# Designing a minibinder for an Rrf2 family regulator

Our target is a bacterial Rrf2 family transcriptional regulator: MRLTRGADYGIRCILYLAKQGGERAVLLRDISQAEEVPQSFLAKIFHTLGKAGLVKSRRGANGGFFLARPADRITLRELIEALEGPIALNMCLIREGECDRSDVCPVHPVWVEAQERMLEVLERATVAQLVEKSAPSPRSRSRRRRS

We start from this minibinder: GEERIIEVDDDFVQEFALELWLRFEDFIDELERENGGRLSEEEYEEELRREMENIFVEMIERILENGVLTPEDEARLEELYRESPEFMIELYLD

Every structure and effect on binding here is a computed prediction, and none has been measured.

## Round 1: D10K+E25K+F87M

As far as predicted binding goes, D10K+E25K+F87M is highly detrimental. The model can no longer place the binder reliably. In the parent, Asp10 rests on target Leu27, Glu25 forms a salt bridge with target Lys44, and Phe87 nestles against target Tyr9, Val37, Pro38 and Phe41. Facing lysine with lysine and removing that aromatic ring could both hurt.

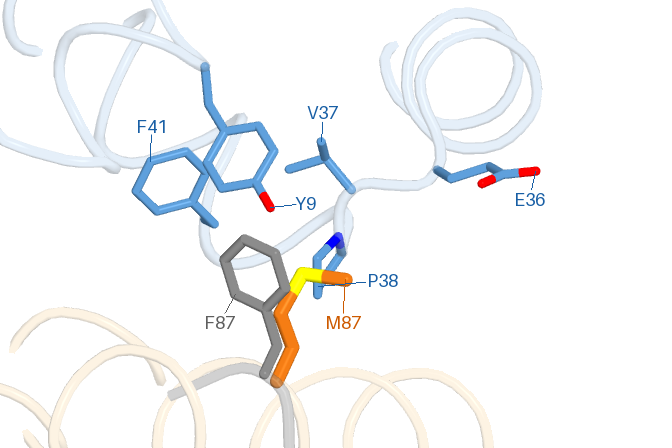
F87M overlaid on the parent's pose near target Tyr9, Pro38 and Phe41, with the old side chain gray, the new orange and the target blue. Dashes in these pictures mark polar contacts in a single prediction; the text counts only contacts that most of the models share.

## Round 2: Q14N+E15D+Y44K

The thing to know about Q14N+E15D+Y44K is that it strengthens the predicted interaction. On the binder's first helix, Asn14 keeps target Leu28, gives up Phe65 and gains a hydrogen bond to Gln39. The shorter Asp15 still pairs with target Arg59, and binder position 44 makes no lasting contact either way. The new hydrogen bond may explain the gain, but all three changes arrive together, and we carry all three forward.

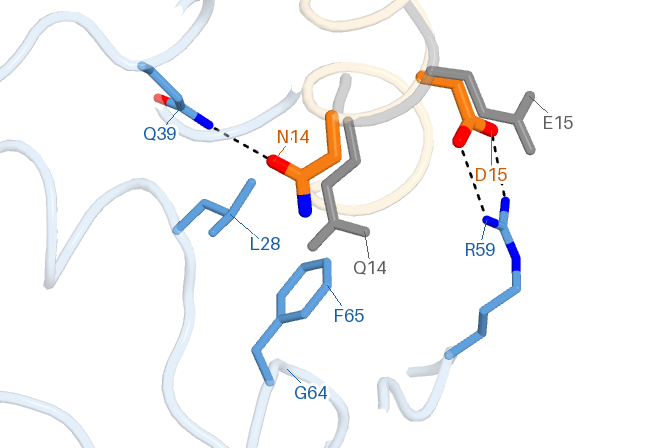
Q14N and E15D with target Leu28, Gln39, Arg59 and Phe65.

## Round 3: D11S+N14T+L18I

With D11S+N14T+L18I on the binder, predicted affinity falls far below the parent's. No dependable pose emerges. The parent's Asp11 touches target Arg59 and hydrogen-bonds to the Gly60 backbone, while its Leu18 lies against target Ala43, Lys44 and His47. Serine and threonine may be too short to preserve the bonds at 11 and 14, and isoleucine's earlier branch may fit poorly.

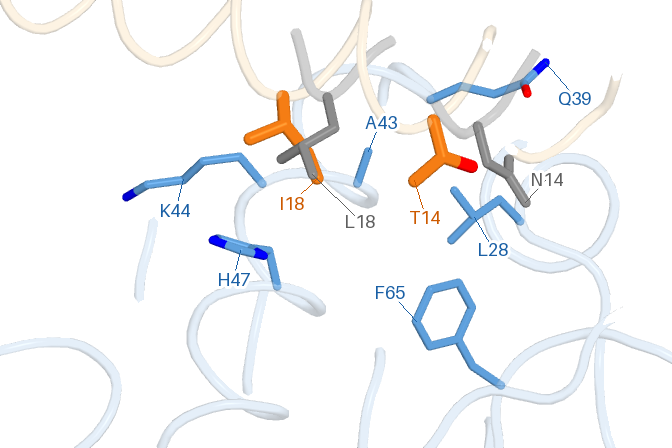
L18I and N14T with target Leu28, Gln39, Ala43, Lys44 and His47.

## Round 4: D10N+A17Q+S84T

The predicted affinity conferred by D10N+A17Q+S84T trails the parent's badly. Binder Asn10 trades a salt bridge with target Arg29 for a hydrogen bond, Thr84 adds packing on target Ser40, and Gln17 reaches target Gln39 where alanine touched only Ser40. Meanwhile, binder Asn14 and Leu80 lose their contacts with target Gln39, and binder Leu18 loses target Lys44. Perhaps the larger residue at 17 pushes its neighbors away.

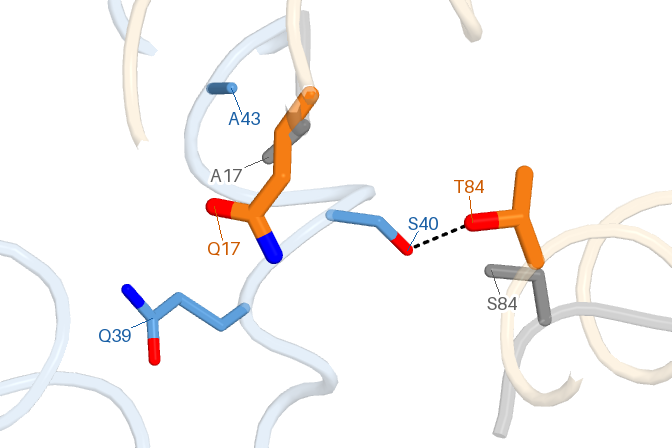
A17Q and S84T with target Gln39, Ser40 and Ala43.

## Round 5: S84T

The model suggests that S84T alone leaves affinity higher than before. On the binder's third helix, threonine keeps serine's hydrogen bond to target Ser40 and also packs against it, presumably through the extra methyl group. We keep it, and the previous round's loss now points toward D10N, A17Q or both.

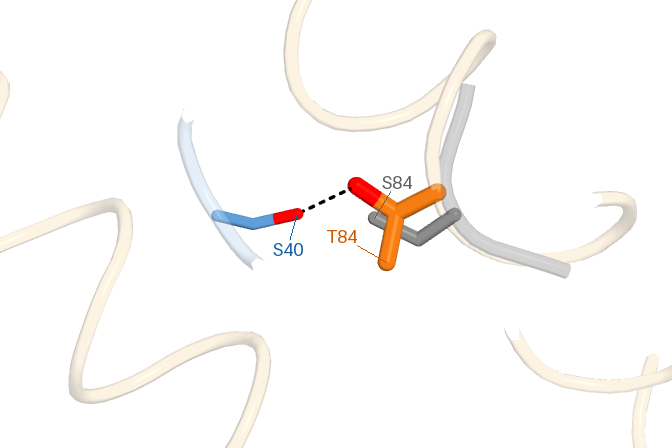
S84T beside target Ser40.

## Round 6: N14Q+R38K+E90R

Predicted binding by the N14Q+R38K+E90R variant falls well short of the parent's. Its position on the target becomes uncertain. Binder Glu90 had a salt bridge with target Arg5, so arginine there likely brings repulsion. Lengthening Asn14 also risks its bond to target Gln39, whereas binder loop residue 38 had no stable contact to lose.

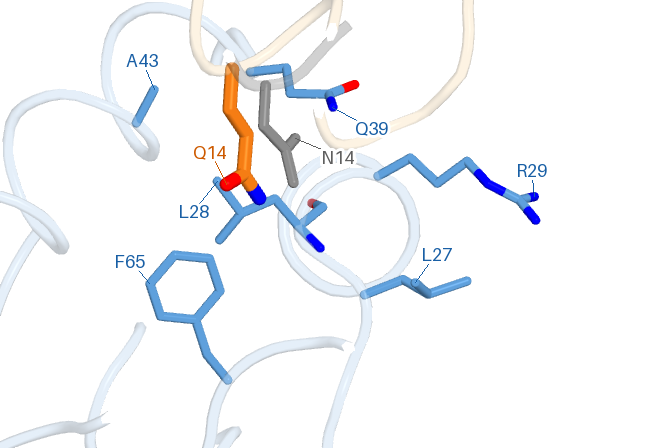
N14Q overlaid on the parent's pose near target Leu28, Gln39 and Phe65.

## Round 7: E25G+F87L+L91R

For binding the target, E25G+F87L+L91R is predicted to be very harmful. We get no trustworthy pose, so we reason from the parent. Glycine at 25 removes the partner of target Lys44 and may loosen the helix. Binder Phe87 and Leu91 share target Tyr9 and Phe41, a nonpolar patch that probably suits neither a smaller residue at 87 nor a charge at 91.

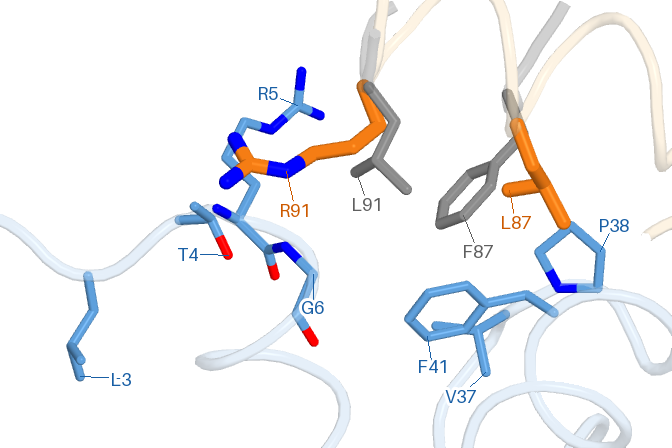
L91R and F87L overlaid on the parent's pose near target Arg5, Pro38 and Phe41.

## Round 8: E90D

What to know about E90D is that it leaves the predicted interaction essentially alone. Aspartate keeps the salt bridge to target Arg5 and adds a backbone hydrogen bond with it. Either acid seems to serve, and Glu90 stays.

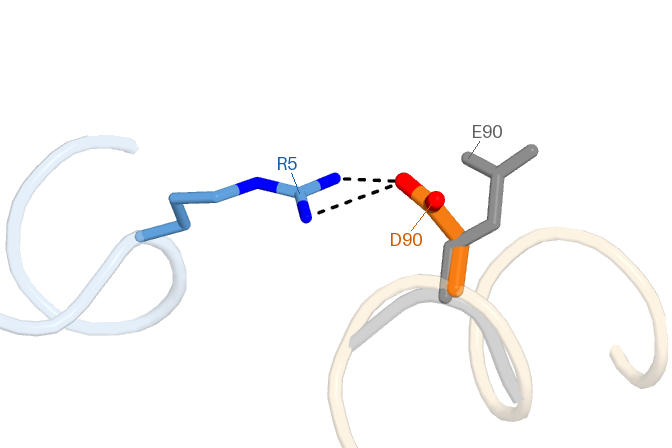
E90D beside target Arg5.

## Round 9: V13I

Put V13I on the binder, and computed affinity roughly matches the parent's. Both side chains only graze target Gln39, so the added carbon apparently finds little to grip. We stay with valine.

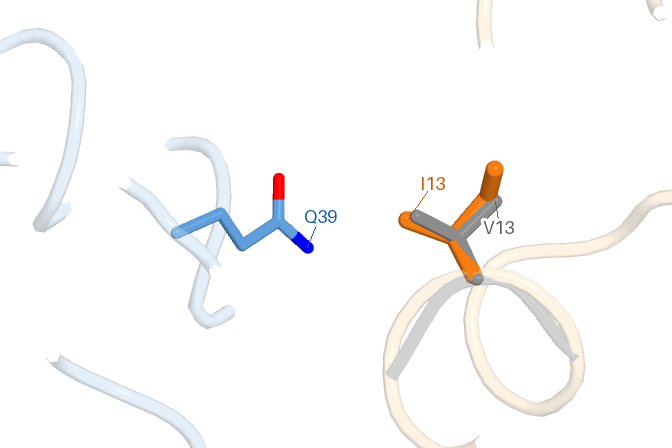
V13I near target Gln39.

## Round 10: D10E+L18H+L91V

The affinity expected from D10E+L18H+L91V lags far behind the parent's. The model cannot settle on a pose. Glu10 preserves the charge that paired with target Arg29, though with a longer reach. His18 puts a polar ring where leucine met target Ala43, Lys44 and His47, and Val91 may be too short for target Tyr9 and Phe41. We cannot separate these effects.

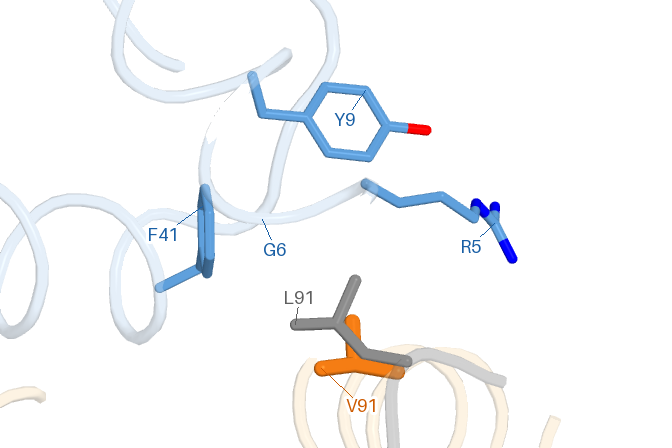
L91V overlaid on the parent's pose near target Arg5, Tyr9 and Phe41.

## Round 11: A17N

The model suggests that A17N leaves affinity much lower than before. Like glutamine earlier, asparagine touches target Gln39 as well as Ser40. Again binder Asn14 loses its bond to target Gln39 and binder Leu18 loses target Lys44, and this time binder Glu83 also lets go of the target's Gln39 backbone. With a single change responsible, we can infer that this spot has little room beyond alanine.

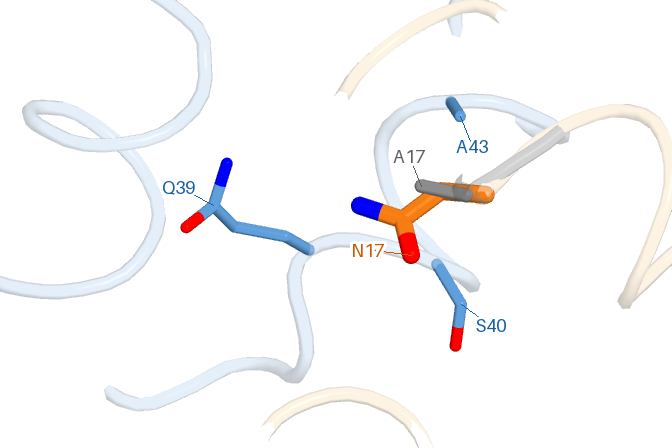
A17N with target Gln39, Ser40 and Ala43.

## Round 12: E83T+E90I+L91F

Modelled binding by the E83T+E90I+L91F variant is far weaker than the parent's. Binder Thr83 loses the hydrogen bond to the target's Gln39 backbone and only brushes Pro38. Ile90 gives up the salt bridge with target Arg5, and Phe91 swaps target Tyr9 for Gly6 while keeping Arg5 and Phe41. The bigger ring apparently cannot make up for the lost polar contacts, and may itself fit poorly.

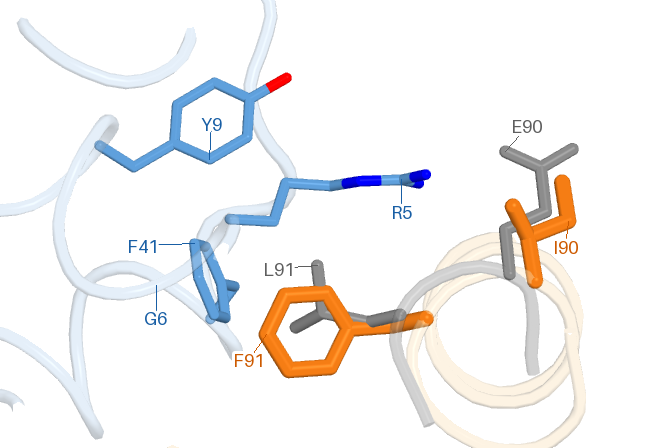
L91F and E90I with target Arg5, Gly6, Tyr9 and Phe41.

## Round 13: E2P+E41R+R76I

As far as predicted binding goes, E2P+E41R+R76I is beneficial. Yet none of the new residues holds a steady contact with the target. Our one clue is that binder Arg76, on the third helix, sat close to target Arg29, so isoleucine may relieve repulsion. Contacts tell us nothing about the binder's loop residue Pro2 or second-helix Arg41. All three go into the new parent.

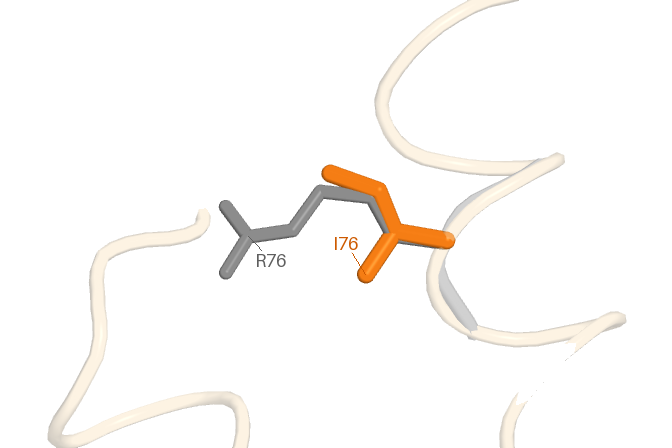
R76I, with no target residue near enough to draw.

## Round 14: D10N+A17L+E83I

The thing to know about D10N+A17L+E83I is that it sharply weakens the predicted interaction. No credible pose remains. Asn10 lacks the charge that paired with target Arg29, and the Ile83 side chain cannot hydrogen-bond to the target's Gln39 backbone. Leu17 adds bulk beside target Ser40, consistent with the crowding we suspected from glutamine and asparagine.

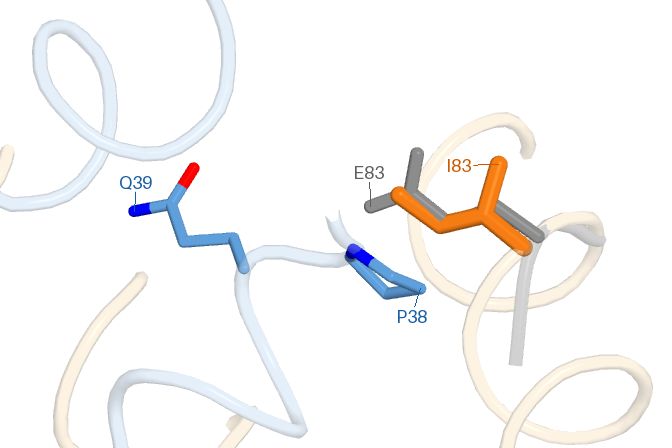
E83I overlaid on the parent's pose near target Pro38 and Gln39.

## Round 15: L80M

With L80M on the binder, predicted affinity stays about level with the parent's. Methionine leans on target Gln39 as leucine does, suggesting some freedom in shape here. Binder Glu83 loses its bond to the target's Gln39 backbone, with no evident net cost. Leucine remains.

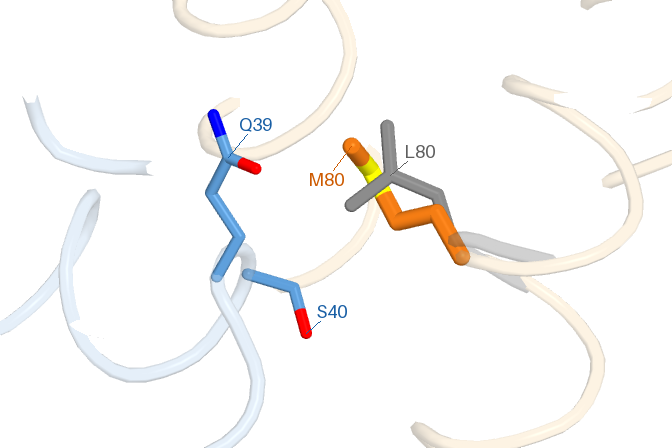
L80M with target Gln39 and Ser40.

## Round 16: R50K

The computed affinity conferred by R50K about equals the parent's. This position on the binder's second helix stays positive and makes no sustained target contact with either residue. We keep arginine.

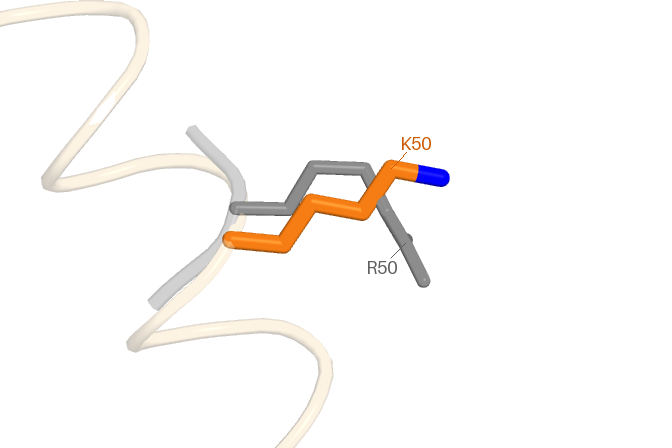
R50K, with no target residue within drawing range.

## Round 17: N14Q+D15E+G37E

The model suggests that N14Q+D15E+G37E leaves affinity far lower than before. It finds no convincing pose. Lengthening binder residues 14 and 15 may disturb their contacts with target Gln39 and Arg59, but the starting design docked with both longer residues. Replacing binder Gly37 could strain its loop, which has no steady hold on the target. Contacts alone do not explain so large a drop.

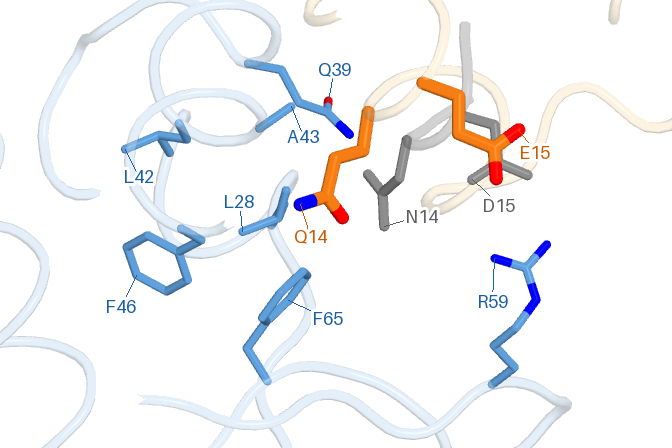
N14Q and D15E overlaid on the parent's pose near target Leu28, Gln39 and Arg59.

## What this target wants

Our best design comes from round 13 and carries E2P+Q14N+E15D+E41R+Y44K+R76I+S84T. It has a confidently modelled interface and is predicted to bind far better than the start.

Here is its sequence: GPERIIEVDDDFVNDFALELWLRFEDFIDELERENGGRLSREEKEEELRREMENIFVEMIERILENGVLTPEDEAILEELYRETPEFMIELYLD

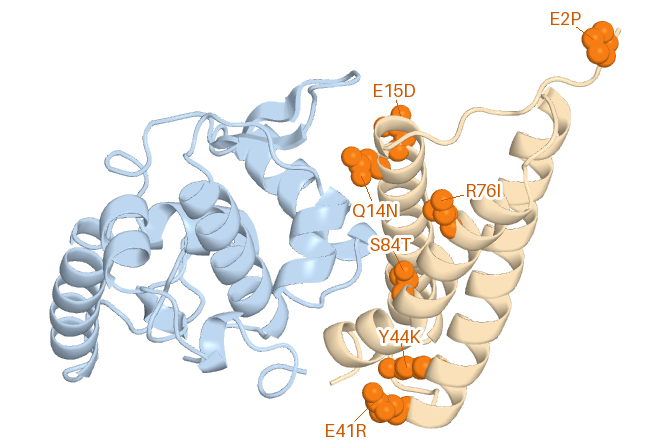
The final complex, with the target pale blue, the binder pale orange and side chains that differ from the start as orange spheres.

The predictions favor a binder whose first and third helices surround the target's stretch from Pro38 to Lys44. Nonpolar side chains do most of the packing: binder Leu18 on target Ala43, Lys44 and His47, Trp21 on target Ser40, Phe41 and Lys44, and Phe87 and Leu91 together on target Phe41.

In the middle, they favor a close fit. That means a tiny Ala17 and a hydroxyl-bearing Thr84 against target Ser40, the two preferences backed by single changes, with binder Asn14 and Glu83 hydrogen-bonding to target Gln39.

Around the edge, they favor acids facing positive charges: binder Asp10 at target Arg29, Asp11 and Asp15 at target Arg59, and Glu25 at target Lys44. Either acid suits binder position 90 near target Arg5, although that bridge is absent from the final model.

Conservative changes at binder positions 13, 50 and 80 make little predicted difference. Above all, the predictions argue against enlarging Ala17. More tentatively, since these changes come in groups, they disfavor removing the acids, reshaping Leu18, Phe87 or Leu91, and placing positive charge near the target's arginines and Lys44.